How does a nanobody grip a surface that is partly greasy, partly polar and dotted with charge? Our target, a cyanovirin-N domain protein from Trichlorobacter, poses that problem with a patch of strands and a neighbouring loop. Any polar group covered there gives up water and needs something in return.

Target sequence: MNTRQYIRSFLVAALLMATITGQSKAQNFSETCRNISLQGKYLSAVCMTSMKCTPGIESPCICDFLGMNCRIGRPTAIDLNQGISNLAGALKFKGTNFSTTCSNLHLEVKSGYEVAMTGSVTLHAKCKTGGLLSLDIPAALDLNTGLSNNKGVLLFDQ

Starting nanobody: QVQLVESGGGLAKPGGSLRLSCVATGTILRIANMGWYRQAPGKDRELVAEIVLYGIIFYADSVKGRFTISRDDAKNAVYLQMSDLKSEDTAVYYCNILMFINPYDPDDTEDYWGQGTRVTVSS

Predicted starting complex, target first:
């Protein structure tokens, strides 16, 4: 076994250990989804399924950064109110109904490069802090930290 | 069990119009995506238009501005209004319904397809 094979095996094991701790997942949905956009509280995209395809012949066909693995894309959408809350002016996963106390919702999408960079999909809003002296403050949440693409369907991480 | 019945295909002239209809029998869950795909001669099946959850609509670039998808939940139907038809639109058109049986298990879906309706656009 050469050094490259050993290093690849070690990196795969390290990624699996990270997902076990619940700190990160093996792959961000922004790497397997395209046309990511926000319509009010709804996030939509065209996301890779498990079905292989050939670009230029099948459509939509989404390829990885190397262009070597291409999958049929299917449209999908998710209601962000079903998995995101505003907690005292901060956007958090594993809660609900953030849009009732947040405004000026918009998305900032940064794609990765060829070297498997993670990229980001950041939800921006102005959110109320609540209480007697409630303020509207800027809030941001990287949606890669709590959303996944599973065979062309966007889902909240458990 | 869901069965899909497509209608409205046929022969059209360039610049003409057709309206495709797809009526589903059986129980359709509210959490379902409904759409139209097509397969032209010598090509694999491609997305034409789809209505996903929350009423969000996708169109293939080749049909944007010419085709309109709609659904009628009372009739369990999905429609494709095709306008400004071109020879490139010649294909068999398939209705698709993707039902989400268990929203907490992404593998618990049922994917239904119609038998197809042929659209031919020629002079």
């Amino acid at each position: 076994m050469n050094t490259r094979q050993y290093i690849r095996s070690f990196l795969v094991a390290a990624l699996l250990m990270a997902t076990i701790t619940g700190q990160s997942k093996a792959q961000n949905f922004s790497e397997t989804c395209r046309n990511i956009s926000l319509q009010g509280k709804y996030l939509s995209a065209v996301c890779m399924t498990s079905m292989k395809c050939t670009p230029g012949i099948e459509s939509p066909c989404i390829c990885d950064f190397l262009g070597m693995n291409c999958r049929i894309g299917r449209p999908t959408a998710i209601d962000l109110n079903q998995g995101i809350s505003n907690l005292a002016g901060a956007l958090k996963f594993k809660g609900t109904n953030f849009s009732t106390t947040c405004s000026n919702l918009h998305l900032e999408v940064k794609s990765g490069y060829e070297v498997a960079m993670t990229g980001s999909v950041t939800l921006h809003a102005k959110c109320k802090t609540g209480g007697l002296l409630s303020l509207d403050i800027p809030a941001a949440l990287d949606l890669n930290t709590g959303l996944s693409n599973n065979k062309g369907v966007l889902l909240f991480d458990q | 069990q869901v069965q899909l019945v497509e209608s409205g295909g046929g022969l059209a002239k360039p610049g003409g119009s057709l309206r495709l209809s797809c009526v589903a029998t059986g129980t359709i869950l509210r959490i379902a995506n409904m759409g139209w795909y097509r397969q032209a001669p010598g090509k694999d099946r491609e997305l034409v238009a789809e209505i996903v959850l929350y009423g969000i609509i996708f169109y293939a670039d080749s049909v944007k501005g010419r085709f309109t998808i709609s659904r009628d939940d009372a009739k369990n139907a999905v429609y494709l209004q095709m306008s400004d038809l071109k020879s490139e639109d010649t294909a068999v058109y398939y209705c698709n319904i993707l039902m989400f049986i268990n929203p907490y298990d992404p593998d618990d879906t049922e994917d239904y397809w119609g038998q197809g309706t042929r659209v031919t656009v020629s002079s």

Every structure and binding verdict here is computed, and none is measured. Numbering runs sequentially along each chain, without an antibody scheme. Mutations are always in the nanobody, and each candidate is made from, and compared with, the best design so far: the baseline.

Problem: Describe the predicted binding consequence of Tyr54 to Trp.

Solution: Decline. This CDR2 tyrosine lies against the target's Tyr42, Ala77, Ile78 and Asp79. Tryptophan is also aromatic, but it yields no reliable binding arrangement, perhaps because its larger rings fit poorly.

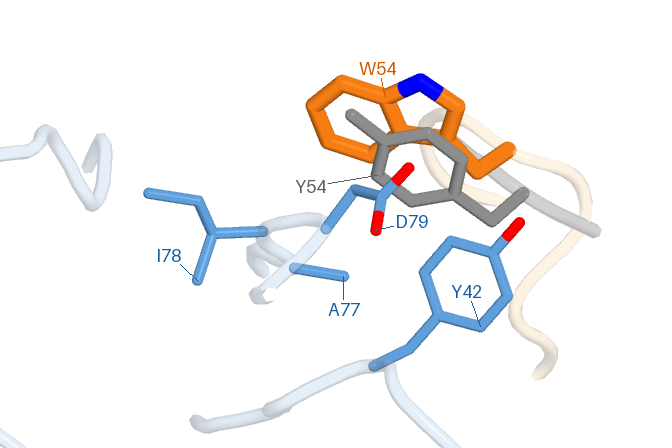
Tyr54 to Trp beside the target's Tyr42, Ala77, Ile78 and Asp79, with the old side chain gray, the new one orange and target residues blue. In every panel, a dashed line is a polar contact in that particular model; only those that persist from model to model count as bonds in the text.

Problem: Claim: Tyr54 to Ile makes a better predicted binder than the baseline. Agree or disagree?

Solution: Disagree; it is predicted to bind far worse. The complex becomes uncertain. A branched side chain probably cannot cover the patch as tyrosine's flat ring does.

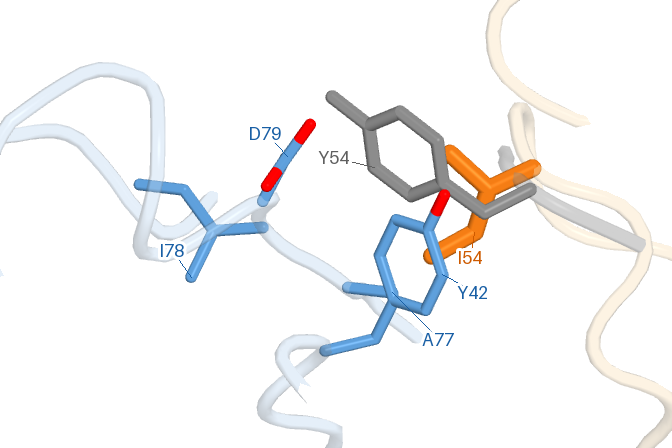
Tyr54 to Ile, overlaid on the earlier pose, beside the target's Tyr42, Ala77, Ile78 and Asp79.

Problem: Would you expect Glu50 to Leu, with Phe100 to Tyr, to help engagement?

Solution: No, they should hinder it badly. Glu50 in CDR2 forms a salt bridge with the target's Arg74 and touches its Pro75, while Phe100 in CDR3 has no lasting contact. No dependable pose remains. Losing the charge pair is a plausible cause, but we cannot separate the mutations.

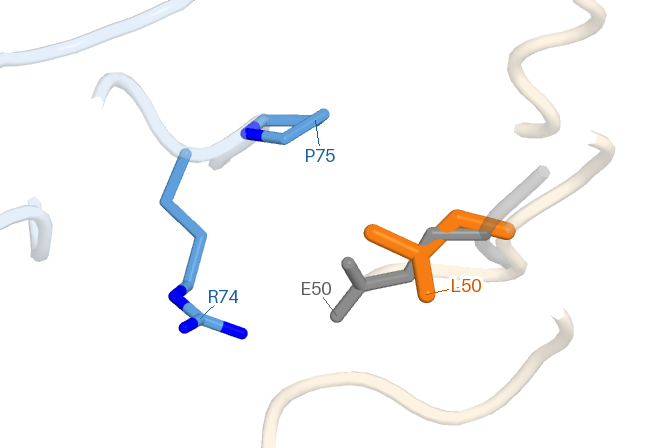
Glu50 to Leu near the target's Arg74 and Pro75.

Problem: What verdict would you give Phe58 to Gln?

Solution: Unfavourable; predicted binding drops sharply. This CDR2 ring spans the target's Ser44, Ala45, Val46 and Pro75. A flexible, polar amide probably serves that largely nonpolar surface poorly, and the nanobody's placement becomes doubtful.

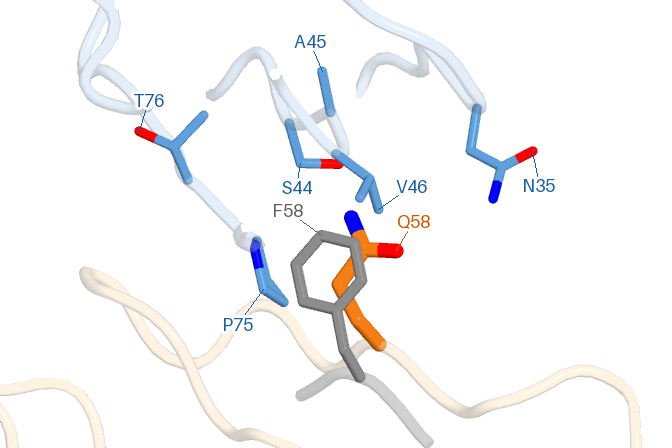
Phe58 to Gln near the target's Ser44, Ala45, Val46 and Pro75.

Problem: What does Asn33 to Met do to predicted binding?

Solution: Decline, and a steep one. Asn33 in CDR1 only grazes the target's Pro75, yet methionine leaves no trustworthy pose. So light a contact does not explain the loss.

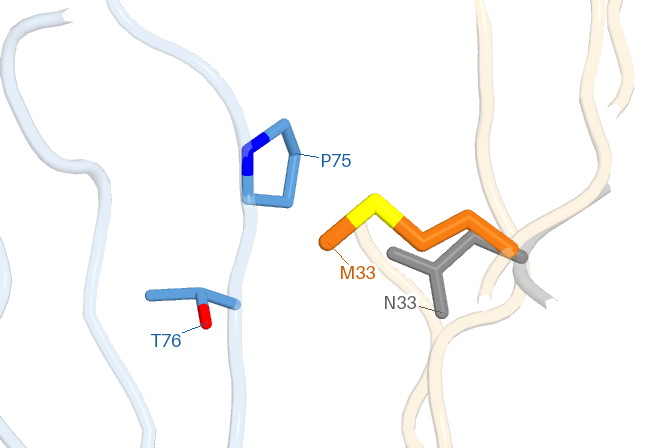
Asn33 to Met, overlaid on the earlier pose, near the target's Pro75 and Thr76.

Problem: Claim: Tyr54 to Leu beats the baseline. Agree or disagree?

Solution: Disagree; modelled binding is much worse. As with isoleucine, no settled complex replaces the ring's contacts. Hydrophobicity alone seems insufficient here.

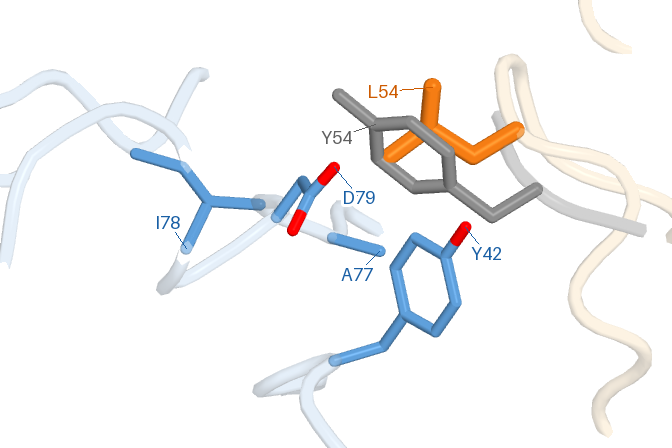
Tyr54 to Leu beside the target's Tyr42, Ala77, Ile78 and Asp79.

Problem: Would you expect Tyr54 to Asp to help?

Solution: No, it should greatly hinder engagement. The pose is again unreliable. Aspartate removes the ring and may repel the target's Asp79. Since tryptophan does the least harm of these replacements, the position seems to prefer an aromatic ring of tyrosine's size.

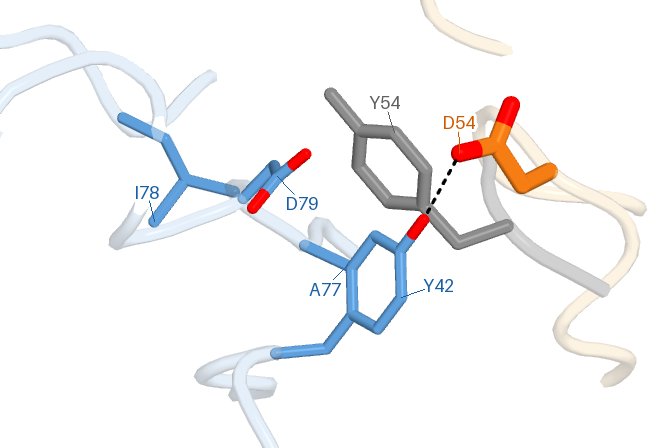
Tyr54 to Asp beside the target's Tyr42, Ala77, Ile78 and Asp79.

Problem: What is your verdict on Ile56 to Phe, with Phe58 to Met?

Solution: Unfavourable; computed binding falls a long way. Ile56 in CDR2 rests against the target's Tyr42 and Ser44, next to the patch under the nanobody's Phe58. Moving the ring from one position to the other gives no convincing complex, and either mutation could be responsible.

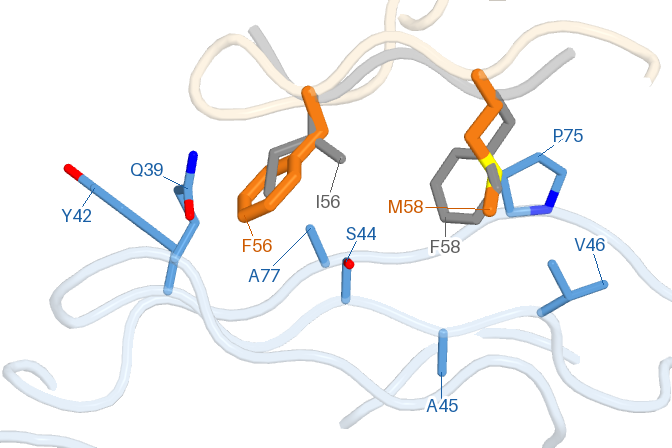
Ile56 to Phe and Phe58 to Met near the target's Tyr42, Ser44, Val46 and Pro75.

Problem: Give a verdict on the predicted consequence of Pro106 to Arg.

Solution: Improvement. The CDR3 proline touches the target's Asn150, whereas arginine lies along its Leu155 and hydrogen-bonds to the backbone of its Phe156. A long side chain with a polar tip can do both jobs, which may explain the gain.

Elsewhere, the nanobody's Asn33 now meets the target's Arg74 and hydrogen-bonds to the backbone of its Pro75. The nanobody's Asp107 loses a salt bridge to the target's Lys151 and reaches its Asn150. Arg106 joins the baseline.

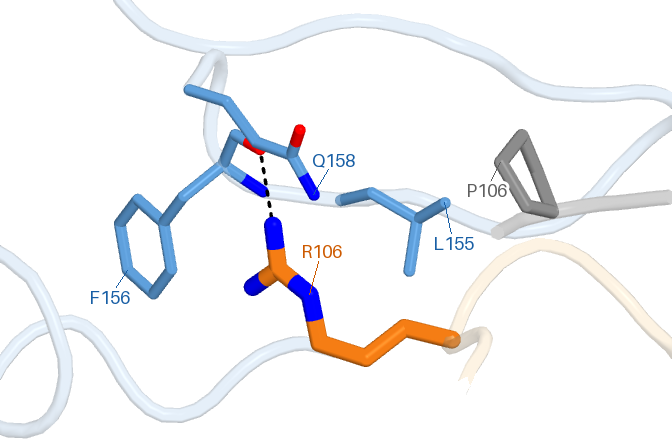
Pro106 to Arg, with the old nanobody overlaid on the new pose, near the target's Leu155, Phe156 and Gln158.

Problem: Claim: Leu29 to Arg, with Leu98 to Phe, improves on the baseline. Agree or disagree?

Solution: Agree, it is predicted to bind better. Position 29 in CDR1 makes no persistent contact either way. In CDR3, Leu98 touches the target's Arg74, and phenylalanine extends that contact to its Val153, although the nanobody's Asn33 slips off Arg74. An aromatic face suits both arginine and valine, making it the likelier contributor, but it is not tested alone. Both mutations carry forward.

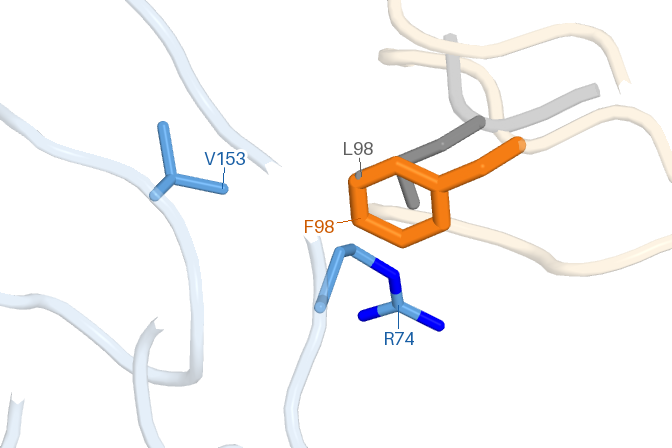
Leu98 to Phe beside the target's Arg74 and Val153.

Problem: Would you expect Ile56 to Ser, with Asp107 to Thr, to help?

Solution: No, engagement should suffer greatly. The nanobody adopts a different pose. Ser56 hydrogen-bonds to the target's Asp79 and Gln82, replacing isoleucine's contacts with its Tyr42 and Ser44. Thr107 only brushes the target's Asn150, to which aspartate hydrogen-bonds in the baseline. We cannot divide the blame, but new hydrogen bonds evidently guarantee nothing.

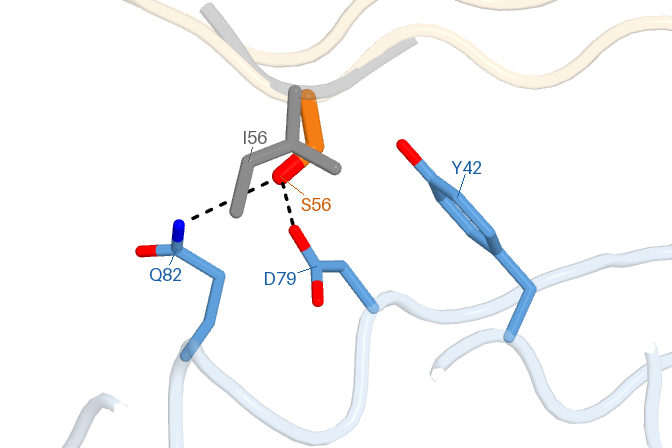
Ile56 to Ser, with the old nanobody overlaid on the new pose, near the target's Tyr42, Asp79 and Gln82.

Problem: What verdict would you give Phe98 to Tyr, with Asp107 to Ser?

Solution: Unfavourable; predicted binding goes far down. Tyr98 keeps the contacts with the target's Arg74 and Val153 and adds a hydrogen bond to the backbone of its Lys151. Ser107 touches the target's Asn150 without aspartate's hydrogen bond, and the nanobody's Arg106 loses its backbone bond. This pair alone cannot tell us which mutation hurts.

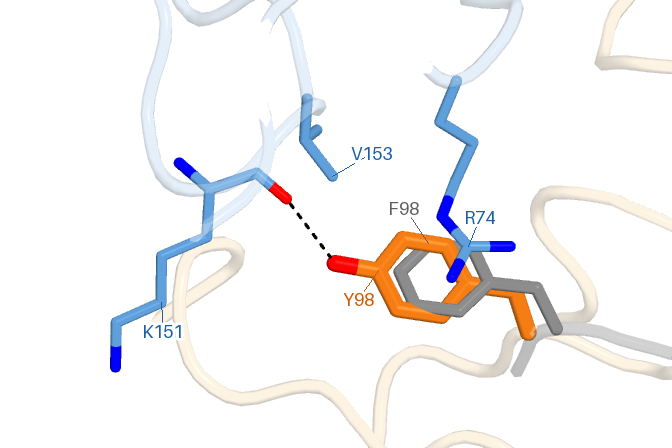
Phe98 to Tyr beside the target's Arg74, Lys151 and Val153.

Problem: Describe the predicted effect of Ile101 to Leu.

Solution: Decline, by a wide margin. Neither side chain at this CDR3 position stays in touch with the target, so contacts offer no explanation. The branching might influence the loop's shape.

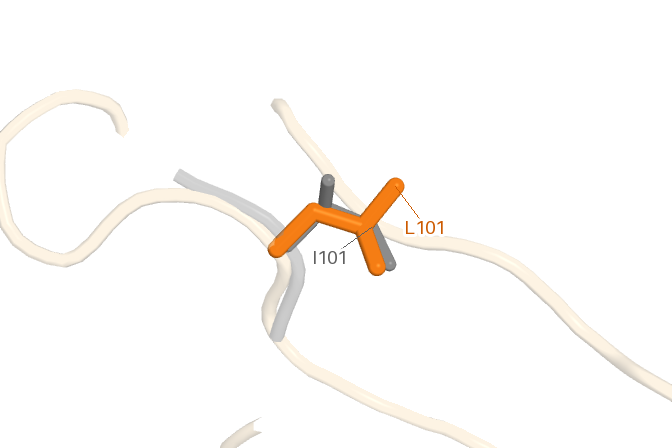
Ile101 to Leu, with the old nanobody overlaid on the new pose and no target residue close enough to draw.

Problem: Claim: Phe98 to Ser, with Phe100 to Thr, makes a better binder. Agree or disagree?

Solution: Disagree; it is modelled as far worse. In the baseline both rings lean on the target's Val153. Ser98 instead hydrogen-bonds to its Arg74, and Thr100 merely skims its Val153 and Leu155. The pose shifts: the nanobody's Glu50 and Asn96 gain polar bonds to that arginine, while its Asp44, Tyr54 and Phe58 lose contacts. The polar gains apparently cannot repay the lost packing.

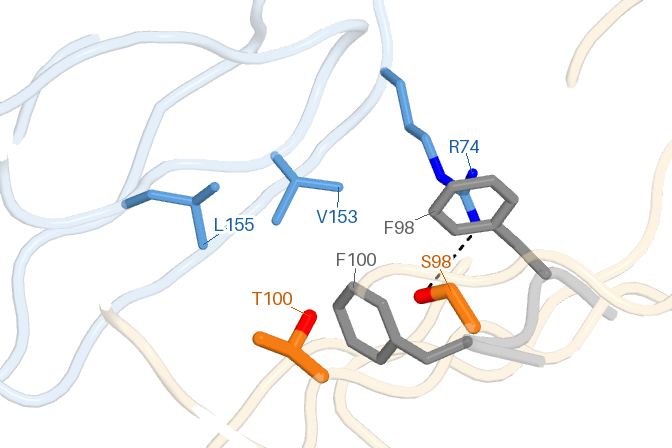
Phe98 to Ser and Phe100 to Thr near the target's Arg74, Val153 and Leu155.

Problem: Would you expect Asp107 to Ser alone to help?

Solution: Yes, it should help. Yet the hydrogen bond to the target's Asn150 fades to a faint touch, the nanobody's Arg106 loses its backbone bond, and its Ile56 leaves the target's Tyr42. These losses do not explain a gain; perhaps a neutral residue is cheaper to shield from water. Ser107 joins the baseline. Its success suggests that Tyr98 is what spoils the earlier pair.

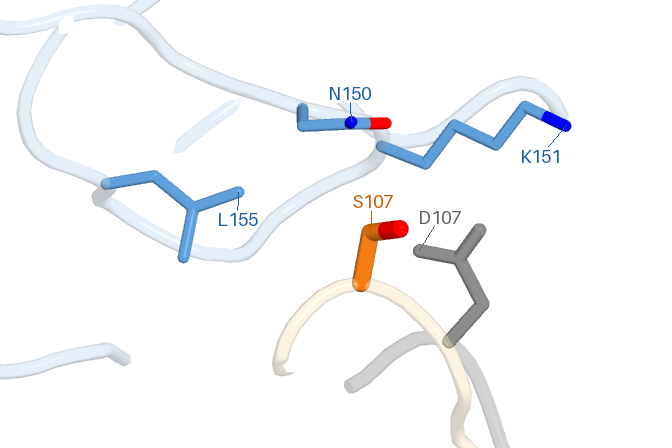
Asp107 to Ser near the target's Asn150, Lys151 and Leu155.

Problem: What is your verdict on Ala32 to Ser, with Tyr104 to Asp?

Solution: Neutral; predicted binding is essentially flat. Neither position, in CDR1 and CDR3 respectively, holds a contact with the target before or after. The baseline stands.

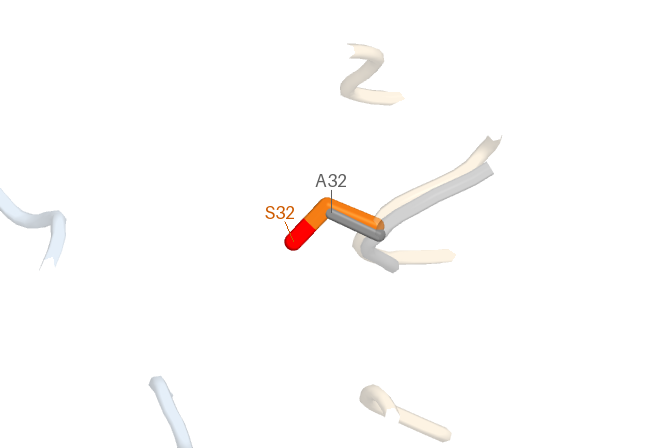
Ala32 to Ser, with no target residue close enough to draw.

The best design overall combines Leu29 to Arg, Leu98 to Phe, Pro106 to Arg and Asp107 to Ser. It is predicted to bind far better than the start, with a confidently modelled interface.

Final nanobody: QVQLVESGGGLAKPGGSLRLSCVATGTIRRIANMGWYRQAPGKDRELVAEIVLYGIIFYADSVKGRFTISRDDAKNAVYLQMSDLKSEDTAVYYCNIFMFINPYDRSDTEDYWGQGTRVTVSS

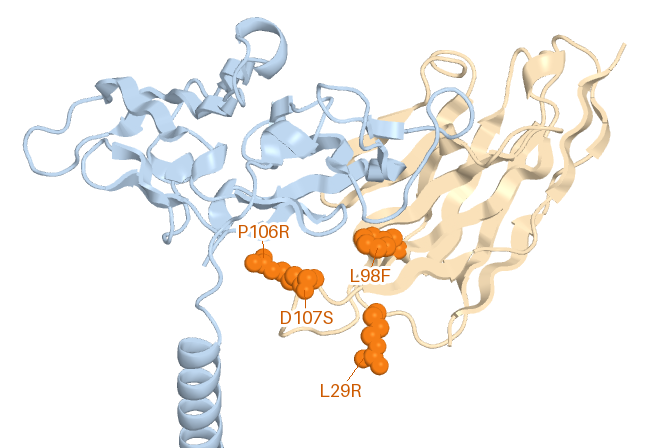
The final complex, with the target pale blue, the nanobody pale orange and side chains that differ from the start as orange spheres.

So what does this target want? The predictions favour a CDR2 that keeps Tyr54 over the target's Tyr42 and Ala77, Phe58 over its Val46 and Pro75, and probably a nonpolar Ile56 between them. They retain Asn33 and Glu50 beside the target's Pro75, and a backbone hydrogen bond from framework Leu47 to the target's Ser59.

In CDR3 they favour phenylalanines at 98 and 100 against the target's Val153, with the first also covering its Arg74, which pairs with the nanobody's Asp111. They prefer arginine at 106, along the target's Leu155, and serine over aspartate at 107.

They argue against replacing the CDR2 rings, adding a hydroxyl at 98, trading nonpolar contact for small polar side chains, and assuming that a residue with little or no contact, such as Asn33 or Ile101, is free to change.